Client: What is the target, and where does the binder sit?

Consultant: It is an AsnC family protein from Roseivivax, possibly just one domain. The binder, a nanobody, meets a helix and a neighbouring strand. All structures and binding effects here are computed, with none measured at the bench.

Client: Here is the target: MSACVFIQIRCTPGKTYQVAEEIALREIHSELYSTSGEYDLLLKMYVPEDQDIGKFINEHLLVIPGIERSLTTLTFKAF

And the starting nanobody: DVQLVESGGGLVHPGGSLRLSCAASGRTSSTNSMGWFRQAPGKDREFVAAINWVGGSTYYADSVQGRFTISRDNDKNSVYLQMNSLKPEDTAVYYCAALRGYDLGLRAEYYDYWGRGTQVTVSS

The two are predicted to dock like this:
């Protein structure tokens, strides 16, 4: 059973496309959208149940060049 | 809450080195990113360096890249900033900061917890 998390991502100006492309190439997303407002991308992803959520995010997402901020929302139940 | 206490500041000649320390206590397991910021008189607080507690990735401002090194000691809940090749422009109060959760932030406004700062002065 995998944990579902949502991550809002703010990118360096002009880098949103490159960040989104890298996320897609790494195949870590379930869904990925560009968004309006304070953040540029909304990422839905699943973290394998046998892995630390923080470690997974750091190793797979936060290493991507062009990310200035992330805000992670953990989920517990789908309704 | 998380408490942060800086130390290691002082007066040093141009070209010299200093090592800053930041001891973290309290609910430190709830923070991922820790970093250093600095504020010179009359200027905004600016990003210097950050390190993710998990995974150990490091991030540096362009102005310090190659001269400063951020590191951590898990056993002591401490983060360090090794500052080499110091310049008068590095003169500032240096603040340790921590960000809650699993997140990354490279601007001061994103950080939740702050130390009271330590003065670094680089002059002849």
């Amino acid at each position: 059973m995998s944990a579902c998390v949502f991550i809002q991502i703010r990118c360096t100006p002009g880098k949103t496309y490159q960040v989104a492309e890298e996320i897609a190439l790494r195949e870590i997303h379930s869904e990925l959208y560009s968004t309006s407002g304070e953040y540029d991308l909304l990422l839905k992803m699943y973290v394998p149940e046998d892995q630390d959520i923080g470690k997974f995010i750091n190793e797979h997402l936060l290493v991507i060049p062009g990310i200035e901020r992330s805000l992670t929302t953990l989920t517990f139940k789908a309704f | 809450d998380v408490q942060l206490v800086e130390s290691g500041g002082g007066l040093v000649h141009p070209g010299g080195s200093l090592r800053l320390s930041c001891a973290a206590s309290g609910r430190t397991s709830s923070t991922n990113s820790m970093g250093w910021f600095r504020q010179a008189p009359g200027k905004d607080r600016e990003f210097v360096a950050a390190i993710n507690w998990v995974g150990g990735s490091t991030y540096y401002a362009d102005s310090v890249q190659g001269r400063f090194t951020i590191s951590r000691d898990n056993d002591k809940n401490s983060v360090y900033l090794q500052m080499n090749s110091l310049k008068p422009e590095d003169t500032a109060v240096y603040y340790c900061a921590a960000l809650r959760g699993y997140d990354l932030g490279l601007r001061a406004e994103y950080y939740d917890y702050w130390g009271r700062g330590t003065q670094v002065t680089v002059s002849s």

Numbering runs sequentially along each chain, without an antibody scheme. First, L106Y in the nanobody's CDR3, where the leucine's backbone hydrogen-bonds to that of target E68. Keep or toss?

Consultant: Toss; predicted binding worsens. No reliable pose emerges. Tyrosine retains the same backbone groups, so its bulk may be the problem.

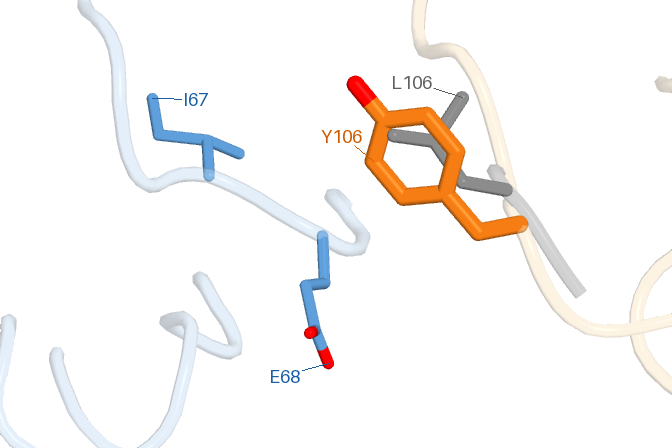
L106Y laid onto the earlier pose near target I67 and E68, with the old side chain gray, the new orange and target residues blue. Throughout, dashed lines are the polar contacts of just the one model drawn; the text follows the consensus of the predictions, so the two can differ.

Client: Y110 in CDR3 rests against target R69. Would ordering Y110N give me a better binder?

Consultant: No, a worse one is predicted, with no dependable pose. Small, neutral asparagine probably gives up the ring's packing without compensation.

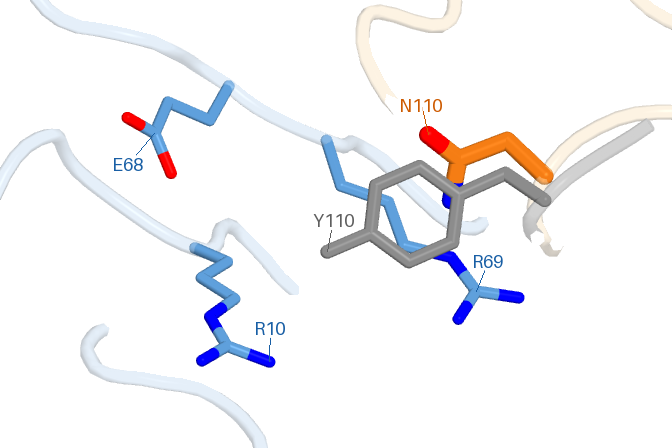
Y110N laid onto the earlier pose near target R10, E68 and R69.

Client: Y59 in CDR2 hydrogen-bonds to the backbone of target L62. Does Y59L improve affinity?

Consultant: No, predicted affinity drops and the placement is uncertain. Leucine's side chain cannot make that bond, which may explain it.

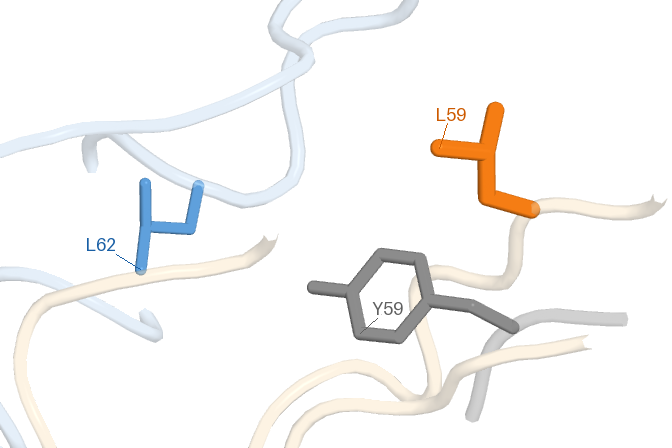
Y59L beside target L62.

Client: G105 in CDR3 just grazes target E68. What is the expected outcome of G105R?

Consultant: Likely impaired, and the model cannot settle on a pose. The loop may need glycine's small size or flexibility.

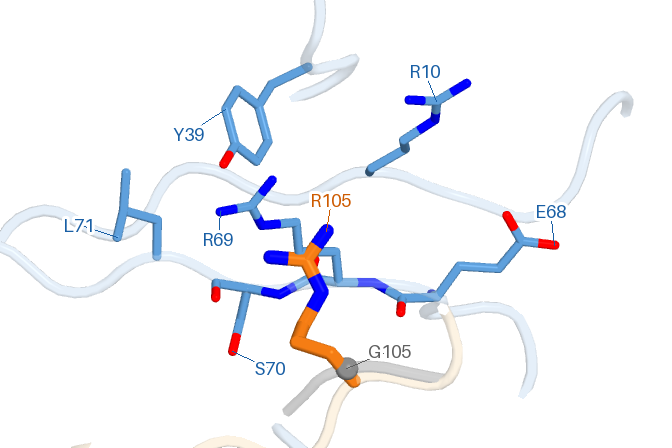
G105R laid onto the earlier pose near target R10, E68 and R69.

Client: Y102 in CDR3 lies against target G54, T72 and L74, and Y110 against R69. I need to at least match the working design. Does Y102S with Y110E clear that bar?

Consultant: No, it is predicted to fall short, without a trustworthy pose. Both rings go at once, so neither swap can be blamed alone.

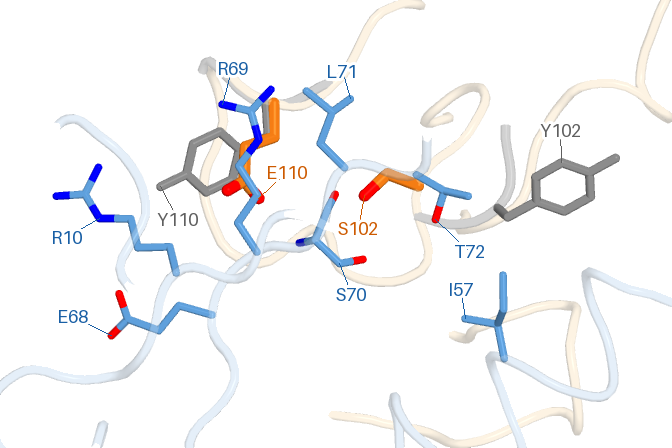
Y102S and Y110E laid onto the earlier pose near target R10, R69 and T72.

Client: Next to Y102, D103 contacts target S70 and L71 and hydrogen-bonds to T72. Could Y102L with D103P weaken the interaction?

Consultant: Yes, the prediction is weaker, with no convincing pose. Proline lacks both the carboxylate and the backbone NH, though the leucine could also be responsible.

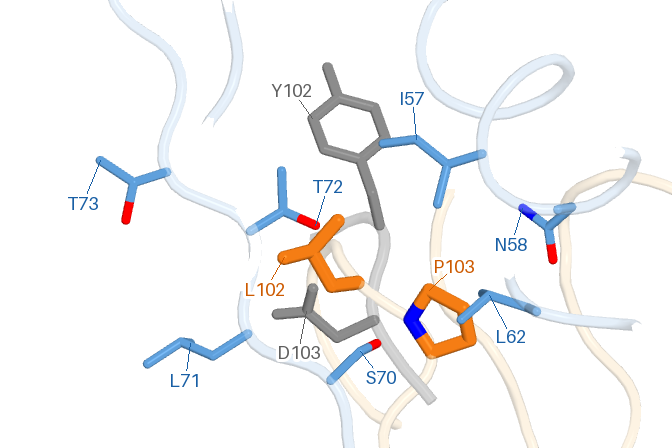
Y102L and D103P laid onto the earlier pose near target S70, L71 and T72.

Client: Back to the tyrosine on target R69. Y110W: keep or toss?

Consultant: Toss; modelled binding worsens and the pose is unresolved. A larger ring apparently isn't what this spot needs.

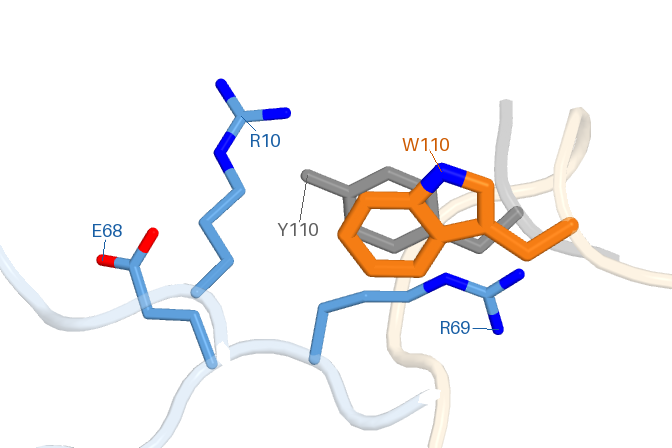
Y110W beside target R10, E68 and R69.

Client: Y111 in CDR3 has no lasting contact with the target. Would Y111F be a better binder to order?

Consultant: No, it is predicted to be worse, with no firm placement. Only a hydroxyl is removed, and the contacts don't explain the loss.

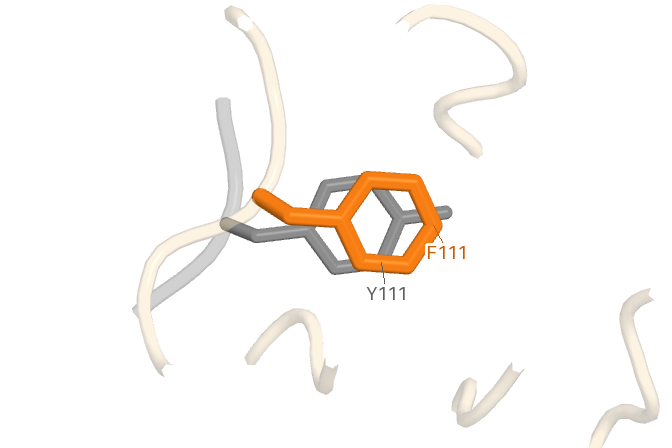
Y111F, with no target residue close enough to draw.

Client: Does Y102I alone, replacing the ring on target G54, T72 and L74, raise affinity?

Consultant: No, computed affinity falls, and no credible pose appears. Isoleucine is hydrophobic but perhaps too short to span helix and strand.

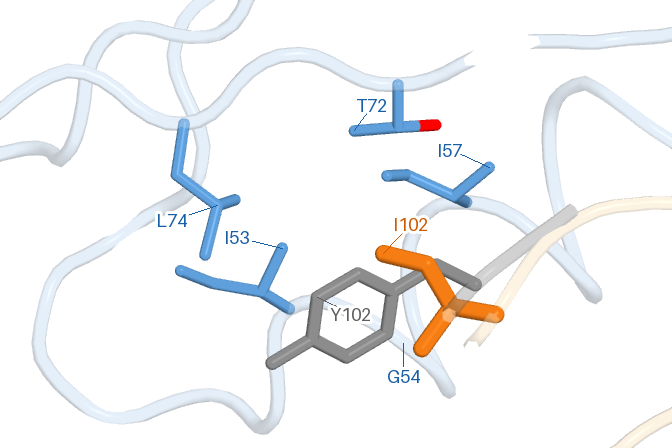
Y102I beside target G54, T72 and L74.

Client: What do you expect from Y110D, again replacing the ring on target R69?

Consultant: Likely improved, so it becomes the working design. Aspartate still packs against R69 and forms salt bridges with target R10 and R69. The nanobody's D103 also gains a hydrogen bond to target S70, and its R107 meets target R10. Charge is the probable reason, since similarly sized, neutral asparagine fares worse. Glutamate appears only alongside Y102S, so its own effect is unknown.

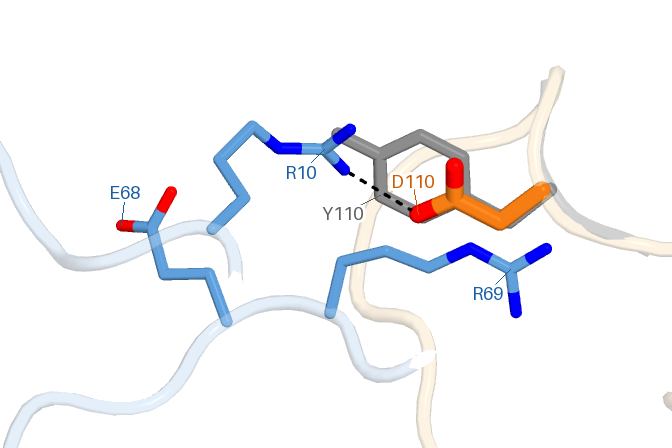
Y110D beside target R10, E68 and R69.

Client: V54 in CDR2 sits against target K55 and N58. Does V54W at least match the working design?

Consultant: Yes, it is predicted to surpass it, and joins Y110D in the working design. Tryptophan keeps those contacts and reaches target G54, while the backbone of nanobody Y102 gains a hydrogen bond to target N58. Glycine leaves the helix surface open, which plausibly suits a broad ring.

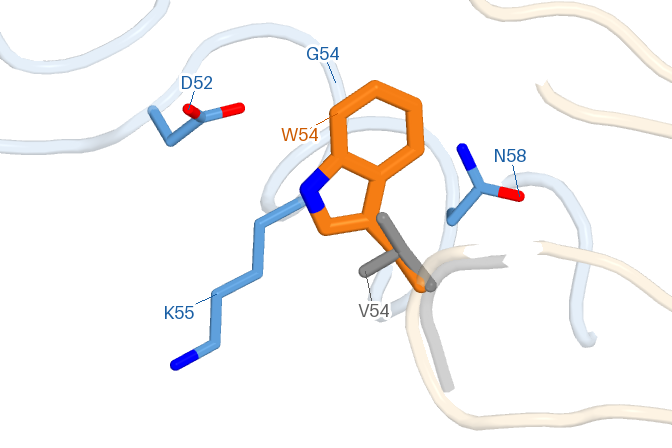
V54W beside target G54, K55 and N58.

Client: L104 in CDR3 nestles against target L62 and I67, and its backbone bonds to S70. Could L104Q weaken the interaction?

Consultant: Yes, the model suggests it does. Glutamine keeps the L62 and S70 contacts and adds hydrogen bonds to target I67 and R69, but stops packing against I67. Nanobody Y102 loses its bond to N58, and D103 loses bonds to S70 and T72. This greasy patch seems to prefer a hydrophobic partner.

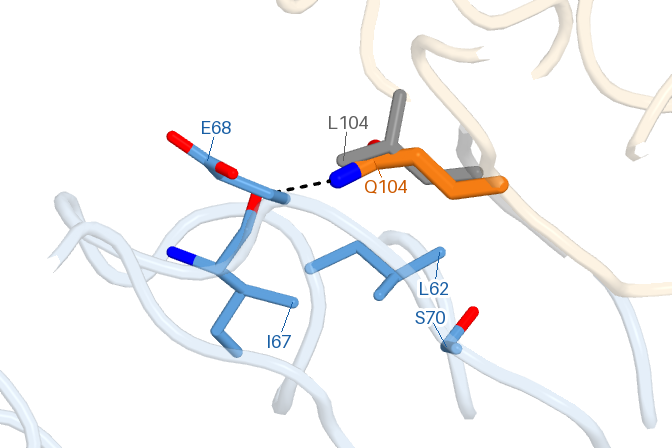
L104Q beside target L62, I67, E68 and S70.

Client: Y59 bonds to the backbone of target L62, and G105 brushes E68 and R69. Y59W with G105H: keep or toss?

Consultant: Toss; predicted binding is far worse, with no reliable pose. Losing the hydroxyl or crowding the loop could each contribute.

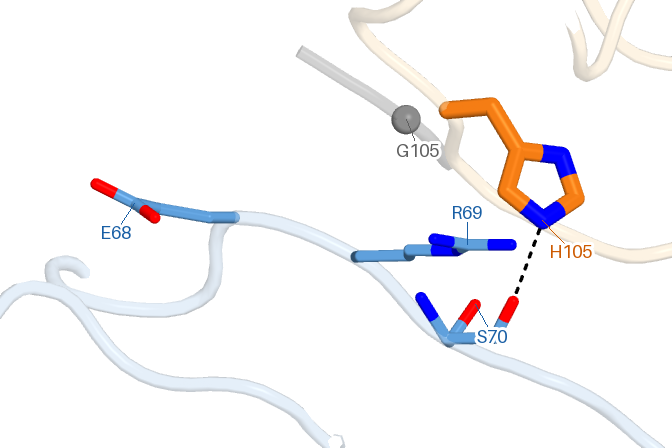
G105H beside target E68, R69 and S70.

Client: L99 in CDR3 skims target R69, while D103 contacts S70, L71 and T72. Would ordering L99Y with D103P get me a better binder?

Consultant: No, a much worse one is expected, and its placement is unclear. Proline may disrupt the contact with the strand, but no round tests it alone.

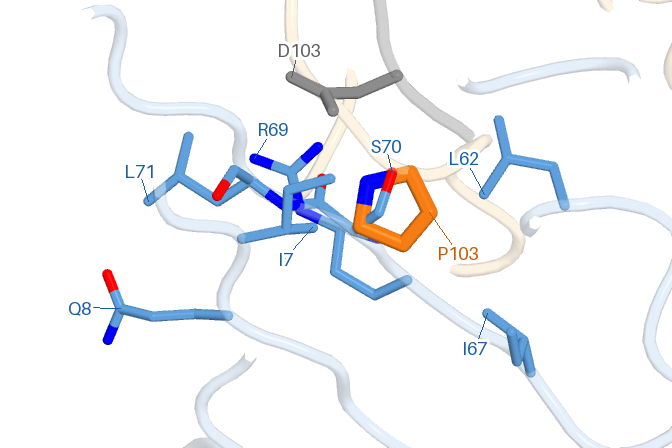
D103P laid onto the earlier pose near target R69, S70 and L71.

Client: S57 in CDR2 makes no consistent target contact, and L99 only skims R69. Does S57Q with L99V improve affinity?

Consultant: Yes, predicted affinity improves, and both enter the working design. Q57 lightly touches target L62 and V63, and V99 still skims R69. Nanobody L104 gains packing against target E68 and a backbone hydrogen bond to R69. The loop may seat better, but neither swap can take the credit alone.

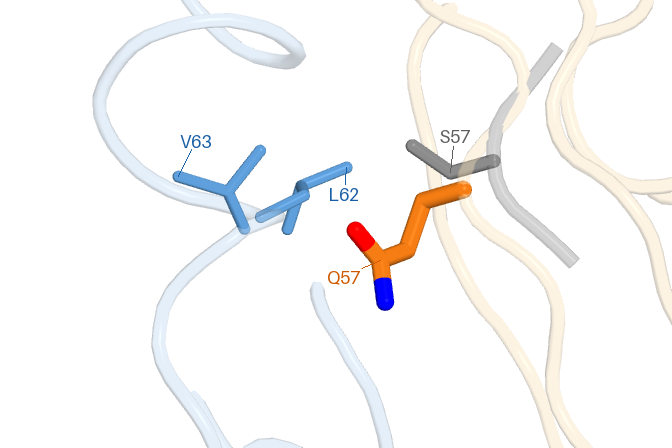
S57Q beside target L62 and V63.

Client: N52 in CDR2 hydrogen-bonds to target N58. What is the forecast for N52K?

Consultant: Likely impaired. Lysine bonds to the backbone of target L62 instead, and nanobody D110 gains a backbone bond to target R69. The longer side chain probably overshoots N58, and the new bonds don't appear to compensate.

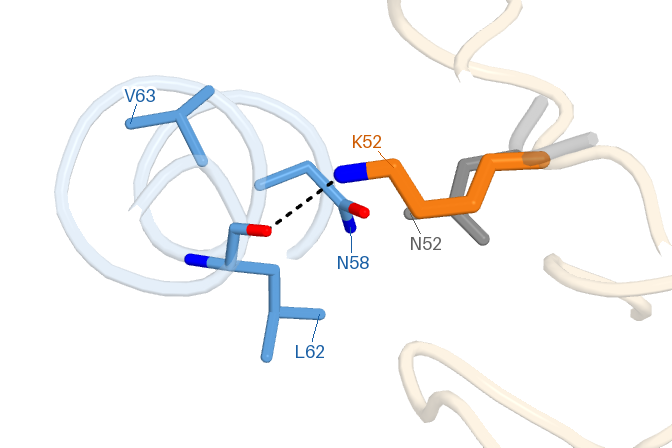
N52K beside target N58, L62 and V63.

Client: D103 lies along target S70, L71 and T72, hydrogen-bonding to T72's side chain and backbone. Does D103E hold level with the working design?

Consultant: No, it is predicted to fall far short. Glutamate stays against S70 and L71 and forms a salt bridge with target R69, but loses T72. The charge is unchanged, so aspartate's shorter reach seems to be what matters.

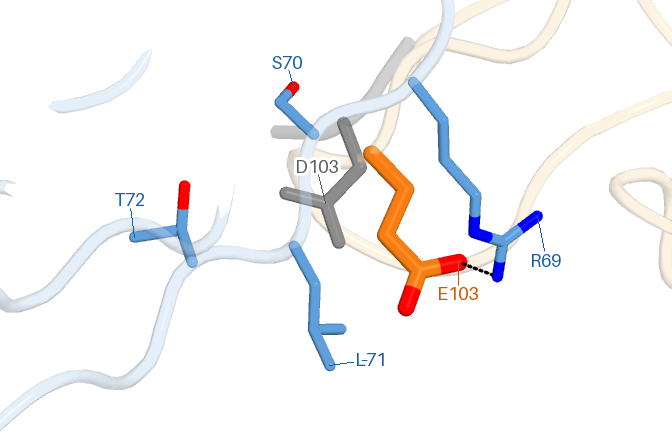
D103E beside target R69, S70, L71 and T72.

Client: Y102 now touches target I53, G54, T72 and L74. Could Y102H weaken the interaction?

Consultant: Yes, and by a large predicted margin. Histidine retains only G54. Like isoleucine, it probably cannot cover the surface that tyrosine does.

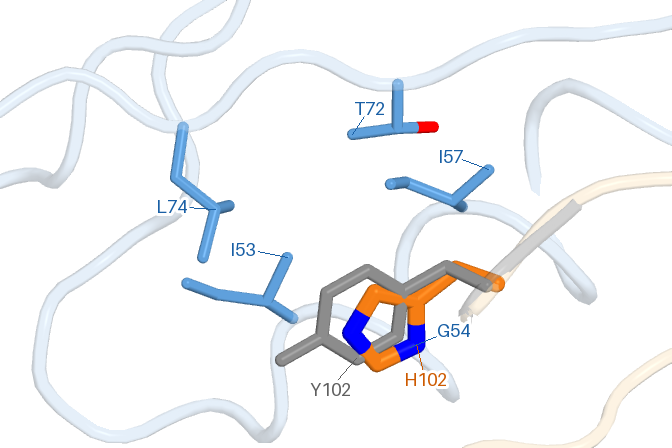
Y102H beside target I53, G54, T72 and L74.

Client: Which design comes out best overall?

Consultant: The one carrying V54W, S57Q, L99V and Y110D. It is predicted to bind far better than the start, with moderate confidence in the modelled interface.

Its sequence is: DVQLVESGGGLVHPGGSLRLSCAASGRTSSTNSMGWFRQAPGKDREFVAAINWWGGQTYYADSVQGRFTISRDNDKNSVYLQMNSLKPEDTAVYYCAAVRGYDLGLRAEDYDYWGRGTQVTVSS

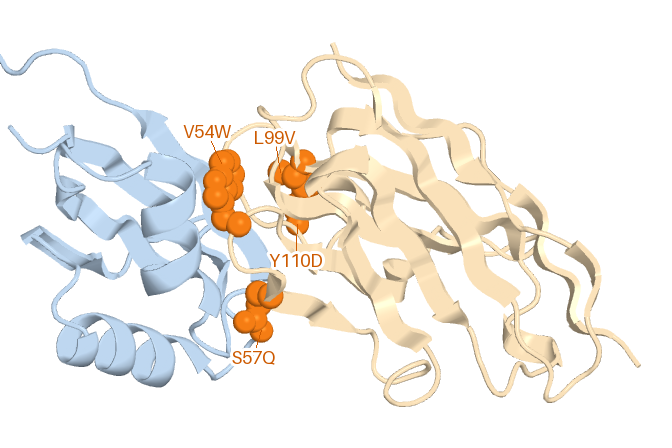
The final complex, with the target pale blue, the nanobody pale orange and changed side chains as orange spheres.

Client: What does this target want from a binder?

Consultant: Along the target's strand, the predictions favor a CDR3 with short, acidic D103 bonding to T72, and D110 pairing with R10 and R69. The backbones of nanobody L104 and L106 bond to that strand, while L104's hydrophobic side chain covers target L62 and I67.

Toward the helix, they favor large aromatics: Y102 spanning target I53, G54, T72 and L74, and W54 over G54, K55 and N58. Nanobody N32 and N52 supply hydrogen bonds to target N58, and Y59 to the backbone of L62.

They argue against smaller residues at nanobody position 102, a longer acid at 103, a polar residue at 104, extra bulk at 105 or 106, lysine at 52 and removing the hydroxyl at 59 or 111. A new salt bridge or hydrogen bond is not expected to help much if it displaces the contacts already holding the loops in place.